Student: A tryptophan stands out on one helix of this site. What is the target?

Tutor: A phage protein, or possibly one domain of it, facing an antibody Fv. All structures and binding outcomes here are model predictions, not measurements.

Student: Then these are the sequences.

Target: MYSESEVRELITGYYWRTNLIEDQVYEYDSTSTAQYGIESVMPKAQGGTGDKVLIRVMMNDKNNRQLKKLISETSFVDEHEHKVSNPKNYHLLQLLKRGEKVSTIERLLDISERNIYNRIKQIVKVYMEAQL

Starting Fv: VH: EVKLVESGGGLVQPGGSLRLACATSGFGFSYIDFSWVRQPPGKALEWLGFIQDKRYGGTTEYSASVKGRFTISRDNSQSSLYLQMNTLRAEDSATYYCAREITPIVDAFGYWGQGTLVTVSA VL: DIVMTQSPSSLAVSAGEKVTMNCKSSQSFSGGGSGGRRLAWYQQKPGQSPKLLIYWAEFQKSGVPDRFTGSGSGTDFALTISSVQAEDLAVYYCKQDRVVETFGGGTKLEIK

Computed backbone of the complex, before any changes:
Amino acid sequence: MYSESEVRELITGYYWRTNLIEDQVYEYDSTSTAQYGIESVMPKAQGGTGDKVLIRVMMNDKNNRQLKKLISETSFVDEHEHKVSNPKNYHLLQLLKRGEKVSTIERLLDISERNIYNRIKQIVKVYMEAQL
Amino acid sequence: EVKLVESGGGLVQPGGSLRLACATSGFGFSYIDFSWVRQPPGKALEWLGFIQDKRYGGTTEYSASVKGRFTISRDNSQSSLYLQMNTLRAEDSATYYCAREITPIVDAFGYWGQGTLVTVSA
Amino acid sequence: DIVMTQSPSSLAVSAGEKVTMNCKSSQSFSGGGSGGRRLAWYQQKPGQSPKLLIYWAEFQKSGVPDRFTGSGSGTDFALTISSVQAEDLAVYYCKQDRVVETFGGGTKLEIK
């Protein structure tokens, strides 16, 4: 379904997609709270309690197509990550999911830029096989 | 779906000022770096500077040709990028593009606006 | 500053031919021994804004046809189009993506 280039962009773009999902969840929650005035009489959910429930409510809204696409794209990355069996490649994948720049990854994993690119190729291959 | 639209170009006198805007949609603006790039008529592309996302404090860097005269800023609440151009010269006449990186990890300019024309003439 | 030199400045080929164009940097993109692979290739068709083809010297942007491939490292980089098509009429720019970003002067590709 996804091409190699698309898989690579889903993995390296996971950070901005998850943050945009979180922003939409926050904006939806804040708008609903303000509309009913519940800030004055109800205790607020703290620390993202109910985020999964709120996301499910937003997903059932027929007009939330952007959120559905974001969820699908980030879920693809999450669903297959356990198939990355090489421990250093798995660690690299977690750093990529956090949006870490290549220079930071070089320092954290003590590997060269070229090694990082080769490991990204290996990770993408795992995802390409997983979606078959 | 990813959209970048430049505006604010026009005719301006030497020594004048102009403010360009880049309105964006379709992605997580606050988490992405942006650059401004210009192209004089019939000439090559020239990078002007970038502004980093909020993880890095929104720091800026500029090419030597515009440093001290141009200022890049962003408004994350409006998903918009700006270029303030001061002390304009004839050599600043060009089409100005905003560009964003592919992803927070890949620095190359994966998405570009259509450009806005700036003409500096007496 | 790093100067990016592209060659040739222009060329004309027949549809279906293989084309290679070159980009050379004035110095290596140092960074802990990696050899400088933060190089990108852009295509600009007449009257259009630039479009990214290749990043990190060899990786295709999504949606870019397979006929476009990038290679090289250190100071010497190349863009290859395996079978040129009429729609590939454009100017091609390389750009280094390090601290101060720099474009090459461009290679104009024409189709006979």
């Amino acid at each position: 379904m996804y091409s190699e280039s698309e898989v690579r962009e889903l993995i390296t773009g996971y950070y901005w997609r998850t943050n945009l999902i979180e922003d939409q969840v926050y904006e939806y929650d804040s708008t609903s709270t303000a509309q009913y005035g519940i800030e004055s009489v109800m205790p607020k959910a703290q620390g993202g309690t109910g985020d999964k429930v709120l996301i499910r409510v937003m997903m059932n809204d027929k007009n939330n197509r952007q959120l559905k696409k974001l969820i699908s794209e980030t879920s693809f990355v999450d669903e297959h990550e356990h198939k990355v069996s090489n421990p250093k490649n798995y660690h690299l994948l977690q750093l990529l999911k956090r949006g870490e720049k290549v220079s930071t990854i070089e320092r954290l994993l003590d590997i060269s830029e070229r090694n990082i690119y080769n490991r990204i190729k290996q990770i993408v291959k795992v995802y390409m096989e997983a979606q078959l | 779906e990813v959209k970048l639209v430049e505006s604010g170009g026009g005719l301006v006198q030497p020594g004048g000022s102009l403010r360009l805007a880049c309105a964006t949609s379709g992605f997580g603006f606050s988490y992405i770096d942006f650059s401004w790039v210009r192209q004089p008529p019939g000439k090559a592309l020239e990078w002007l500077g970038f502004i980093q996302d909020k993880r890095y404090g929104g720091t800026t860097e500029y090419s030597a040709s515009v440093k001290g005269r141009f200022t890049i800023s962003r408004d994350n609440s409006q998903s918009s990028l700006y270029l303030q151009m001061n002390t304009l010269r004839a050599e600043d006449s060009a089409t100005y593009y905003c560009a964003r990186e592919i992803t927070p990890i890949v620095d190359a300019f994966g998405y570009w606006g259509q450009g806005t024309l700036v003409t500096v003439s007496a | 500053d790093i100067v990016m030199t592209q060659s040739p400045s222009s060329l004309a080929v027949s549809a279906g031919e293989k084309v290679t164009m070159n980009c050379k940097s004035s110095q290596s993109f140092s960074g802990g021994g990696s050899g400088g692979r933060r190089l990108a290739w852009y295509q600009q068709k007449p009257g259009q804004s630039p479009k990214l083809l290749i990043y990190w010297a060899e990786f295709q942007k999504s949606g870019v046809p397979d006929r476009f491939t990038g290679s090289g490292s250190g100071t010497d980089f190349a863009l290859t189009i395996s079978s040129v098509q009429a729609e590939d009429l454009a100017v091609y720019y390389c750009k280094q993506d390090r601290v101060v970003e720099t474009f090459g002067g461009g290679t104009k590709l024409e189709i006979k």

Tutor: Yes, and that tryptophan is W16. Numbering is sequential along each chain. HC and LC mark the antibody's heavy and light chains, and unmarked residues are the target's. Each variant is compared with the parent, the best design so far.

Student: LC W56 lies against V102, Y117 and I120. What does LC W56S do?

Tutor: Predicted affinity decreases sharply. Serine only grazes Y117, and HC P104 loses Y15 and W16. This hydrophobic patch probably needs a broad side chain to cover it.

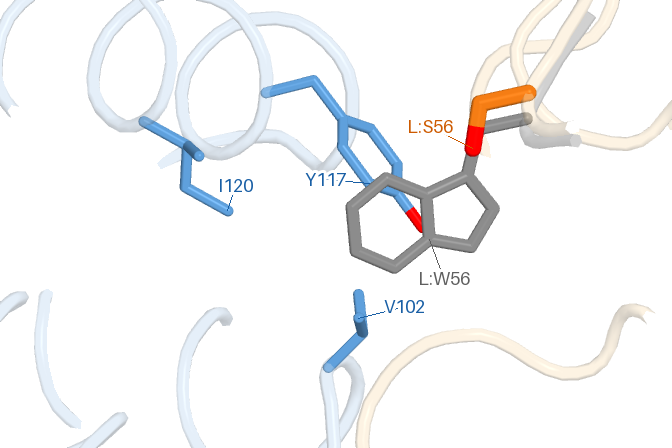
LC W56S beside V102, Y117 and I120, with the old side chain gray, the new one orange and target residues blue. Dashes in these pictures mark polar contacts in a single prediction; some don't hold up in repeat predictions, and the text doesn't count them.

Student: How about HC F27A with LC Q60Y? The phenylalanine touches W16, and the glutamine's backbone hydrogen-bonds to S5 and R8.

Tutor: The modelled interaction gets weaker. Alanine still meets W16, but tyrosine drops the S5 hydrogen bond, and the salt bridge from LC K61 to E9 disappears. Either replacement could be responsible.

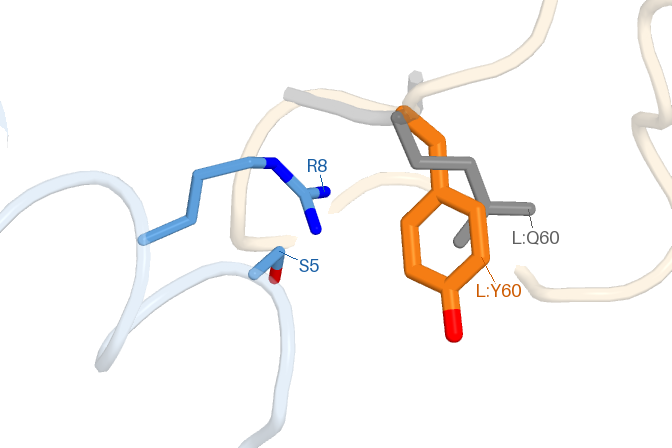
LC Q60Y with S5 and R8.

Student: And HC R55F with LC R37M? HC R55 touches Y15 and bonds to G99's backbone near K101; LC R37 rests on Y117 near R114.

Tutor: That gives a predicted loss. Methionine contacts R114 and Y117, while phenylalanine keeps Y15 but cannot hydrogen-bond to G99. That missing bond may outweigh any relief from having fewer positive charges close together.

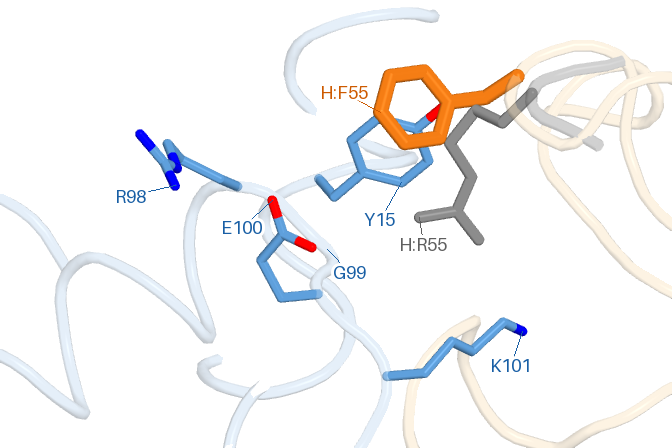
HC R55F near Y15, G99 and K101.

Student: HC T103, in CDR-H3, hydrogen-bonds to T12 and sits against G13. What about HC T103Y?

Tutor: The predicted loss is large. Tyrosine merely brushes both, the hydrogen bonds go, and HC P104 leaves W16. A small polar residue apparently fits this close to the helix better than a ring.

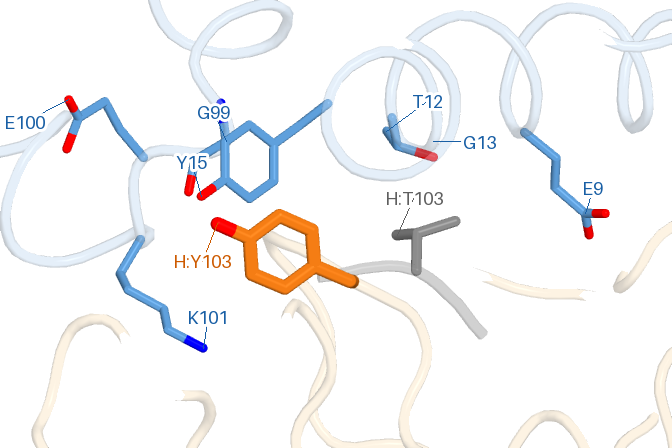
HC T103Y beside T12 and G13.

Student: Suppose HC I105L comes with LC F59Y. The isoleucine contacts T12, L96 and G99; the phenylalanine, R8, Y117 and K121.

Tutor: The modelled interaction gets much weaker. Leucine trades G99 for V102, tyrosine loses Y117, and HC Y31 and HC P104 part from W16. Even conservative changes may shift snug packing, though their shares are unclear.

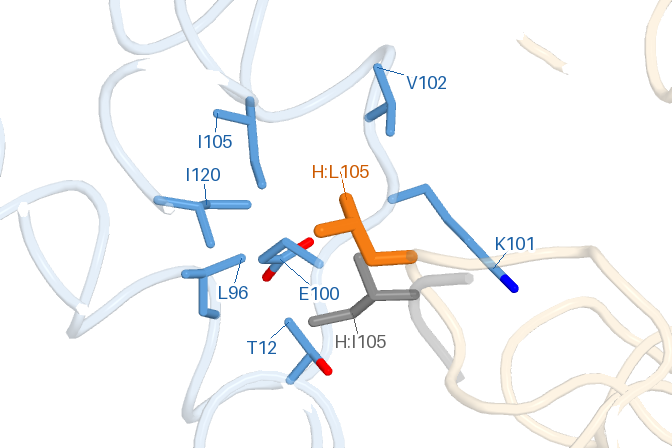
HC I105L among T12, L96 and V102.

Student: What of HC P104I with LC E58K? The proline touches Y15 and W16 and bonds to K101 through its backbone; the glutamate pairs with K121.

Tutor: Predicted affinity falls steeply, and the model finds no reliable binding arrangement. Lysine might repel K121, and removing proline might loosen the loop, but there are no contacts to check.

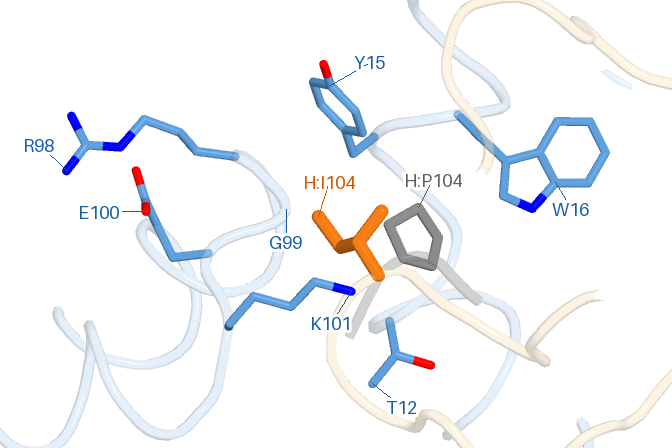
HC P104I, laid onto the parent's pose, near Y15, W16 and K101.

Student: HC I32 also touches W16. How does HC I32Y fare?

Tutor: Predicted affinity decreases. Tyrosine keeps that contact and adds a hydrogen bond to W16, while LC K61 loses its bridge to E9. The local contacts don't explain the result.

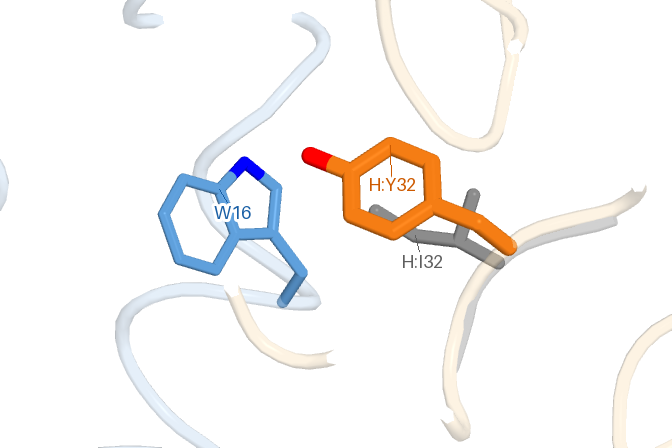
HC I32Y beside W16.

Student: What if HC T103Y, at the T12 and G13 contact, joins LC R38K, where arginine forms a salt bridge with E113?

Tutor: There is a large predicted loss. Tyrosine rests on the helix without threonine's hydrogen bonds, and lysine hardly reaches E113. Since HC T103Y is costly alone, it could account for this.

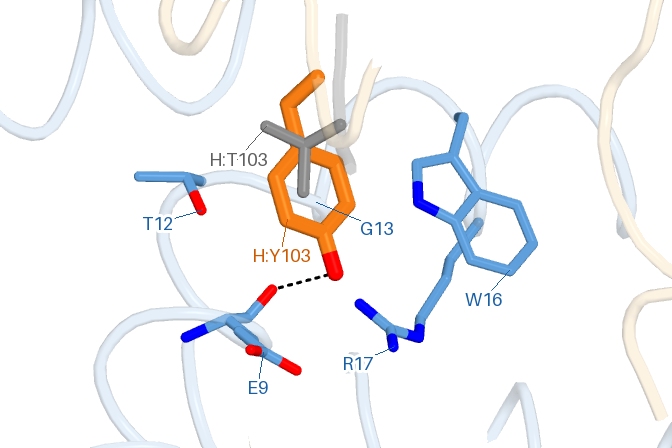
HC T103Y with T12, G13 and W16.

Student: Take HC G28T with LC Y55S. The glycine skims W16 and L20, and the framework tyrosine hydrogen-bonds to R8.

Tutor: Together they weaken the modelled interaction. Threonine reaches N19, but serine loses R8, and HC Y31 loses W16 and its bond to D23. Disruption at either spot could be the cause.

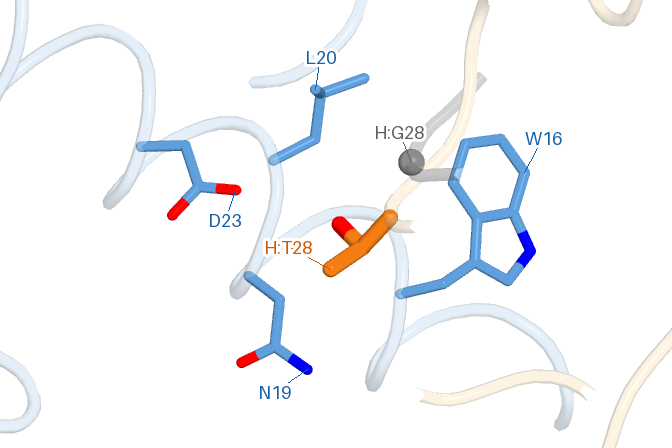
HC G28T near W16, N19, L20 and D23.

Student: Does LC R38Y alone, replacing E113's salt-bridge partner, change anything?

Tutor: Predicted affinity stays about level, so the parent stands. Tyrosine makes no lasting contact, suggesting that the bridge contributes little.

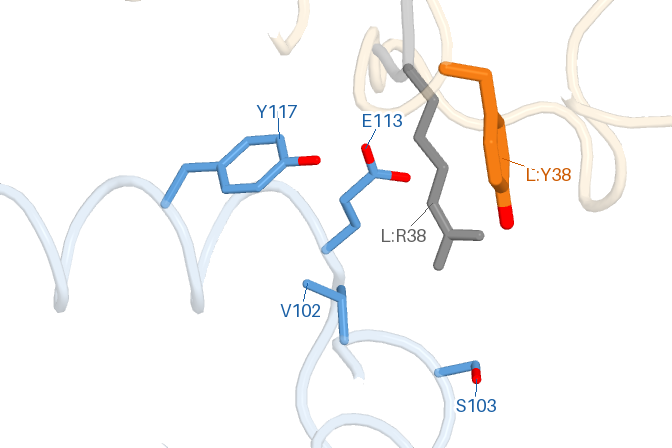
LC R38Y near E113 and Y117.

Student: HC D107 has no stable target contact. What happens with HC D107Y?

Tutor: The modelled interaction gets far weaker. Tyrosine grazes K101 and V102, while HC T103 loses a bond to T12 and HC P104 loses W16. The aspartate may support the loop's shape or complement K101's charge.

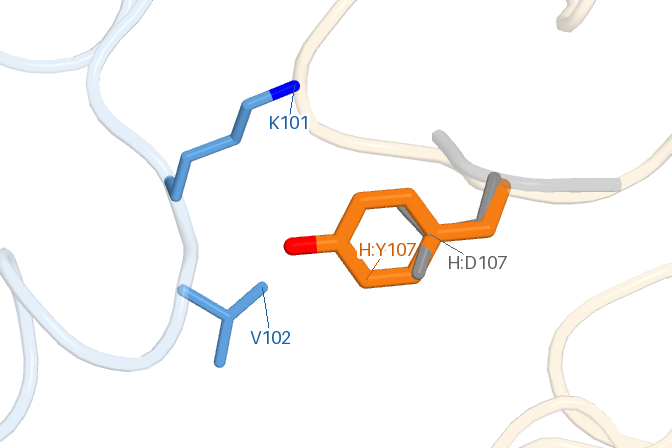
HC D107Y beside K101 and V102.

Student: And LC G31V with LC S34A? The glycine has no regular contact, and the serine just brushes E106, E113 and R114.

Tutor: The modelled interaction is essentially unchanged, and neither is kept. Neither new residue settles on the target, so this stretch of CDR-L1 seems peripheral.

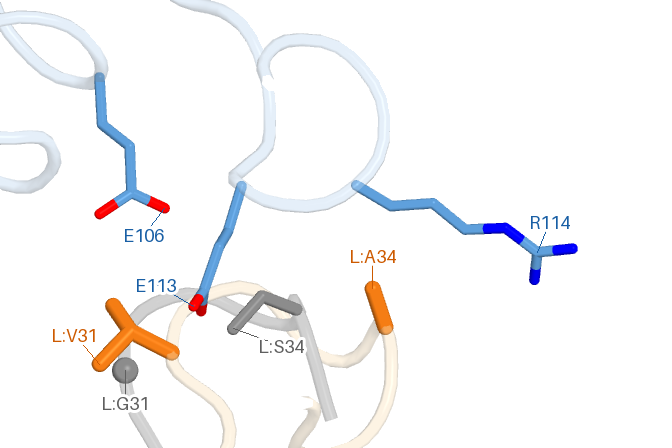
LC S34A and LC G31V, with E106, E113 and R114.

Student: What about LC R37M by itself, where arginine lies on Y117 close to R114?

Tutor: Predicted affinity increases, and this variant becomes the parent. Methionine nestles against R114 and Y117, and its backbone bonds to E113. It probably preserves packing while removing repulsion. That also points to HC R55F as the liability in the earlier pair.

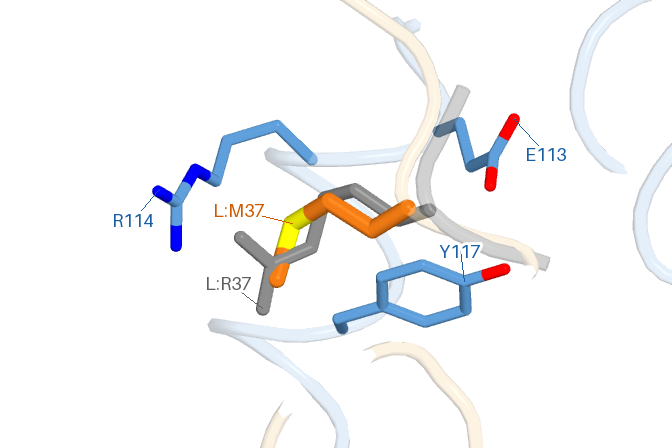
LC R37M with E113, R114 and Y117.

Student: On that parent, what does LC G35S do? The glycine has no sustained contact.

Tutor: There is no appreciable predicted change, so glycine stays. Serine only skims E113 and R114, probably too lightly to matter.

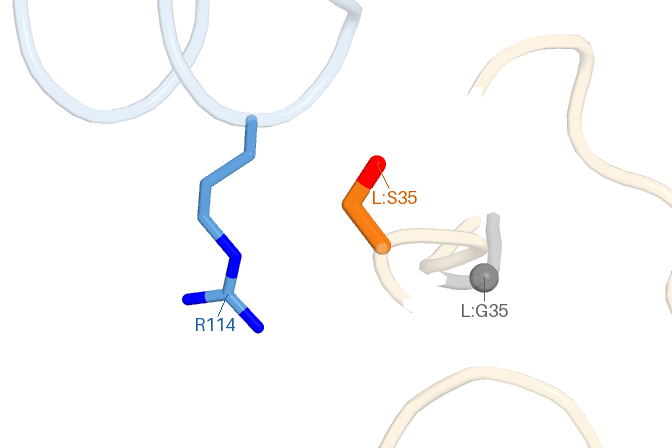
LC G35S near R114.

Student: Consider HC R55S with HC P104I. Both original residues touch Y15; arginine also bonds to G99, and proline meets W16 and K101.

Tutor: Predicted affinity decreases greatly. Serine hydrogen-bonds to Y15, but the G99 bond goes. Isoleucine loses W16 and the backbone bond to K101, and HC E101's bridge to K101 breaks. CDR-H3 may sit differently, though neither replacement is isolated.

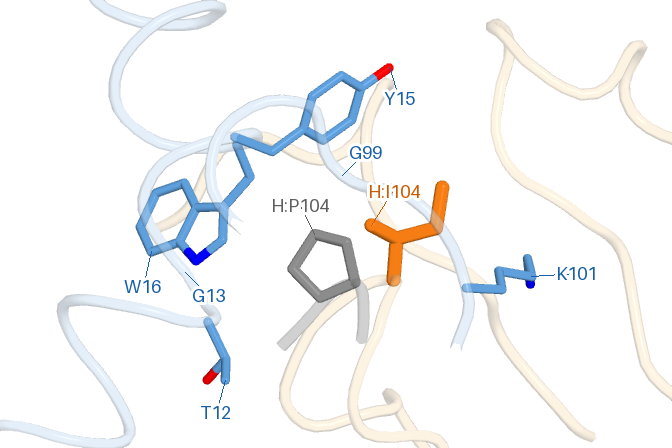
HC P104I among Y15, W16, G99 and K101.

Student: How about HC I102L with HC I105V? The former isoleucine touches E9; the latter, T12, L96 and G99.

Tutor: The pair brings a predicted gain and is kept. Both retain their partners, HC D107 gains a salt bridge to K101, and LC S62 regains E6. Subtle reshaping may seat the loop better, but neither replacement can be credited alone.

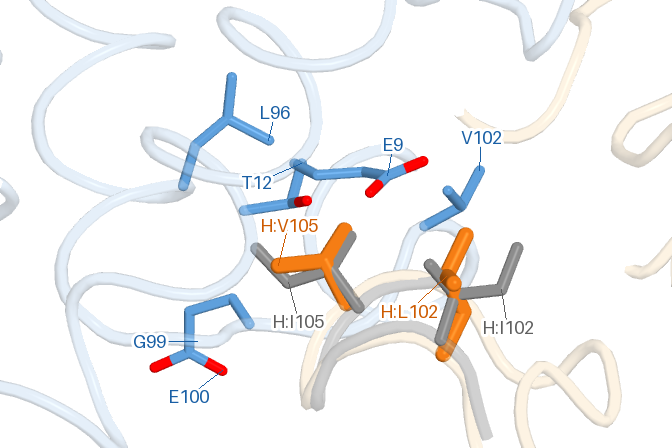
HC I105V and HC I102L with E9, T12, L96 and G99.

Student: Which design is best overall?

Tutor: That one, carrying LC R37M, HC I102L and HC I105V. Its predicted gain over the start is large, and its interface is confidently modelled.

Final Fv: VH: EVKLVESGGGLVQPGGSLRLACATSGFGFSYIDFSWVRQPPGKALEWLGFIQDKRYGGTTEYSASVKGRFTISRDNSQSSLYLQMNTLRAEDSATYYCARELTPVVDAFGYWGQGTLVTVSA VL: DIVMTQSPSSLAVSAGEKVTMNCKSSQSFSGGGSGGMRLAWYQQKPGQSPKLLIYWAEFQKSGVPDRFTGSGSGTDFALTISSVQAEDLAVYYCKQDRVVETFGGGTKLEIK

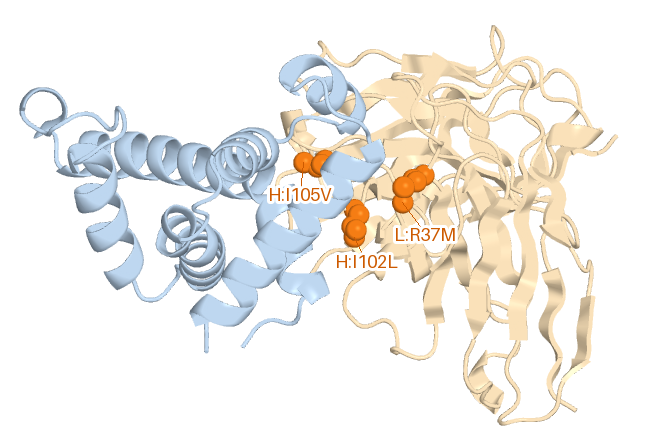
The final complex, with the target pale blue, the binder pale orange and side chains differing from the start as orange spheres.

Student: So what does this target want?

Tutor: The predictions favor a broad aromatic at LC 56 over V102, Y117 and I120, and uncharged methionine at LC 37 beside R114. In CDR-H3, they favor small, polar HC T103 against T12 and acidic HC D107 near K101, which HC D33 and HC E101 also engage.

Evidence from paired replacements is less direct. It supports leucine at HC 102 with valine at HC 105, HC P104 against Y15 and W16, and HC R55 bonding to G99. It also suggests keeping LC Y55, LC E58 and LC F59 around R8 and K121.

The predictions argue against shrinking LC W56, putting tyrosine at HC 32, HC 103 or HC 107, and placing positive charge beside R114. Pulling CDR-H3 off W16 is also best avoided, as it accompanies most of the large predicted losses.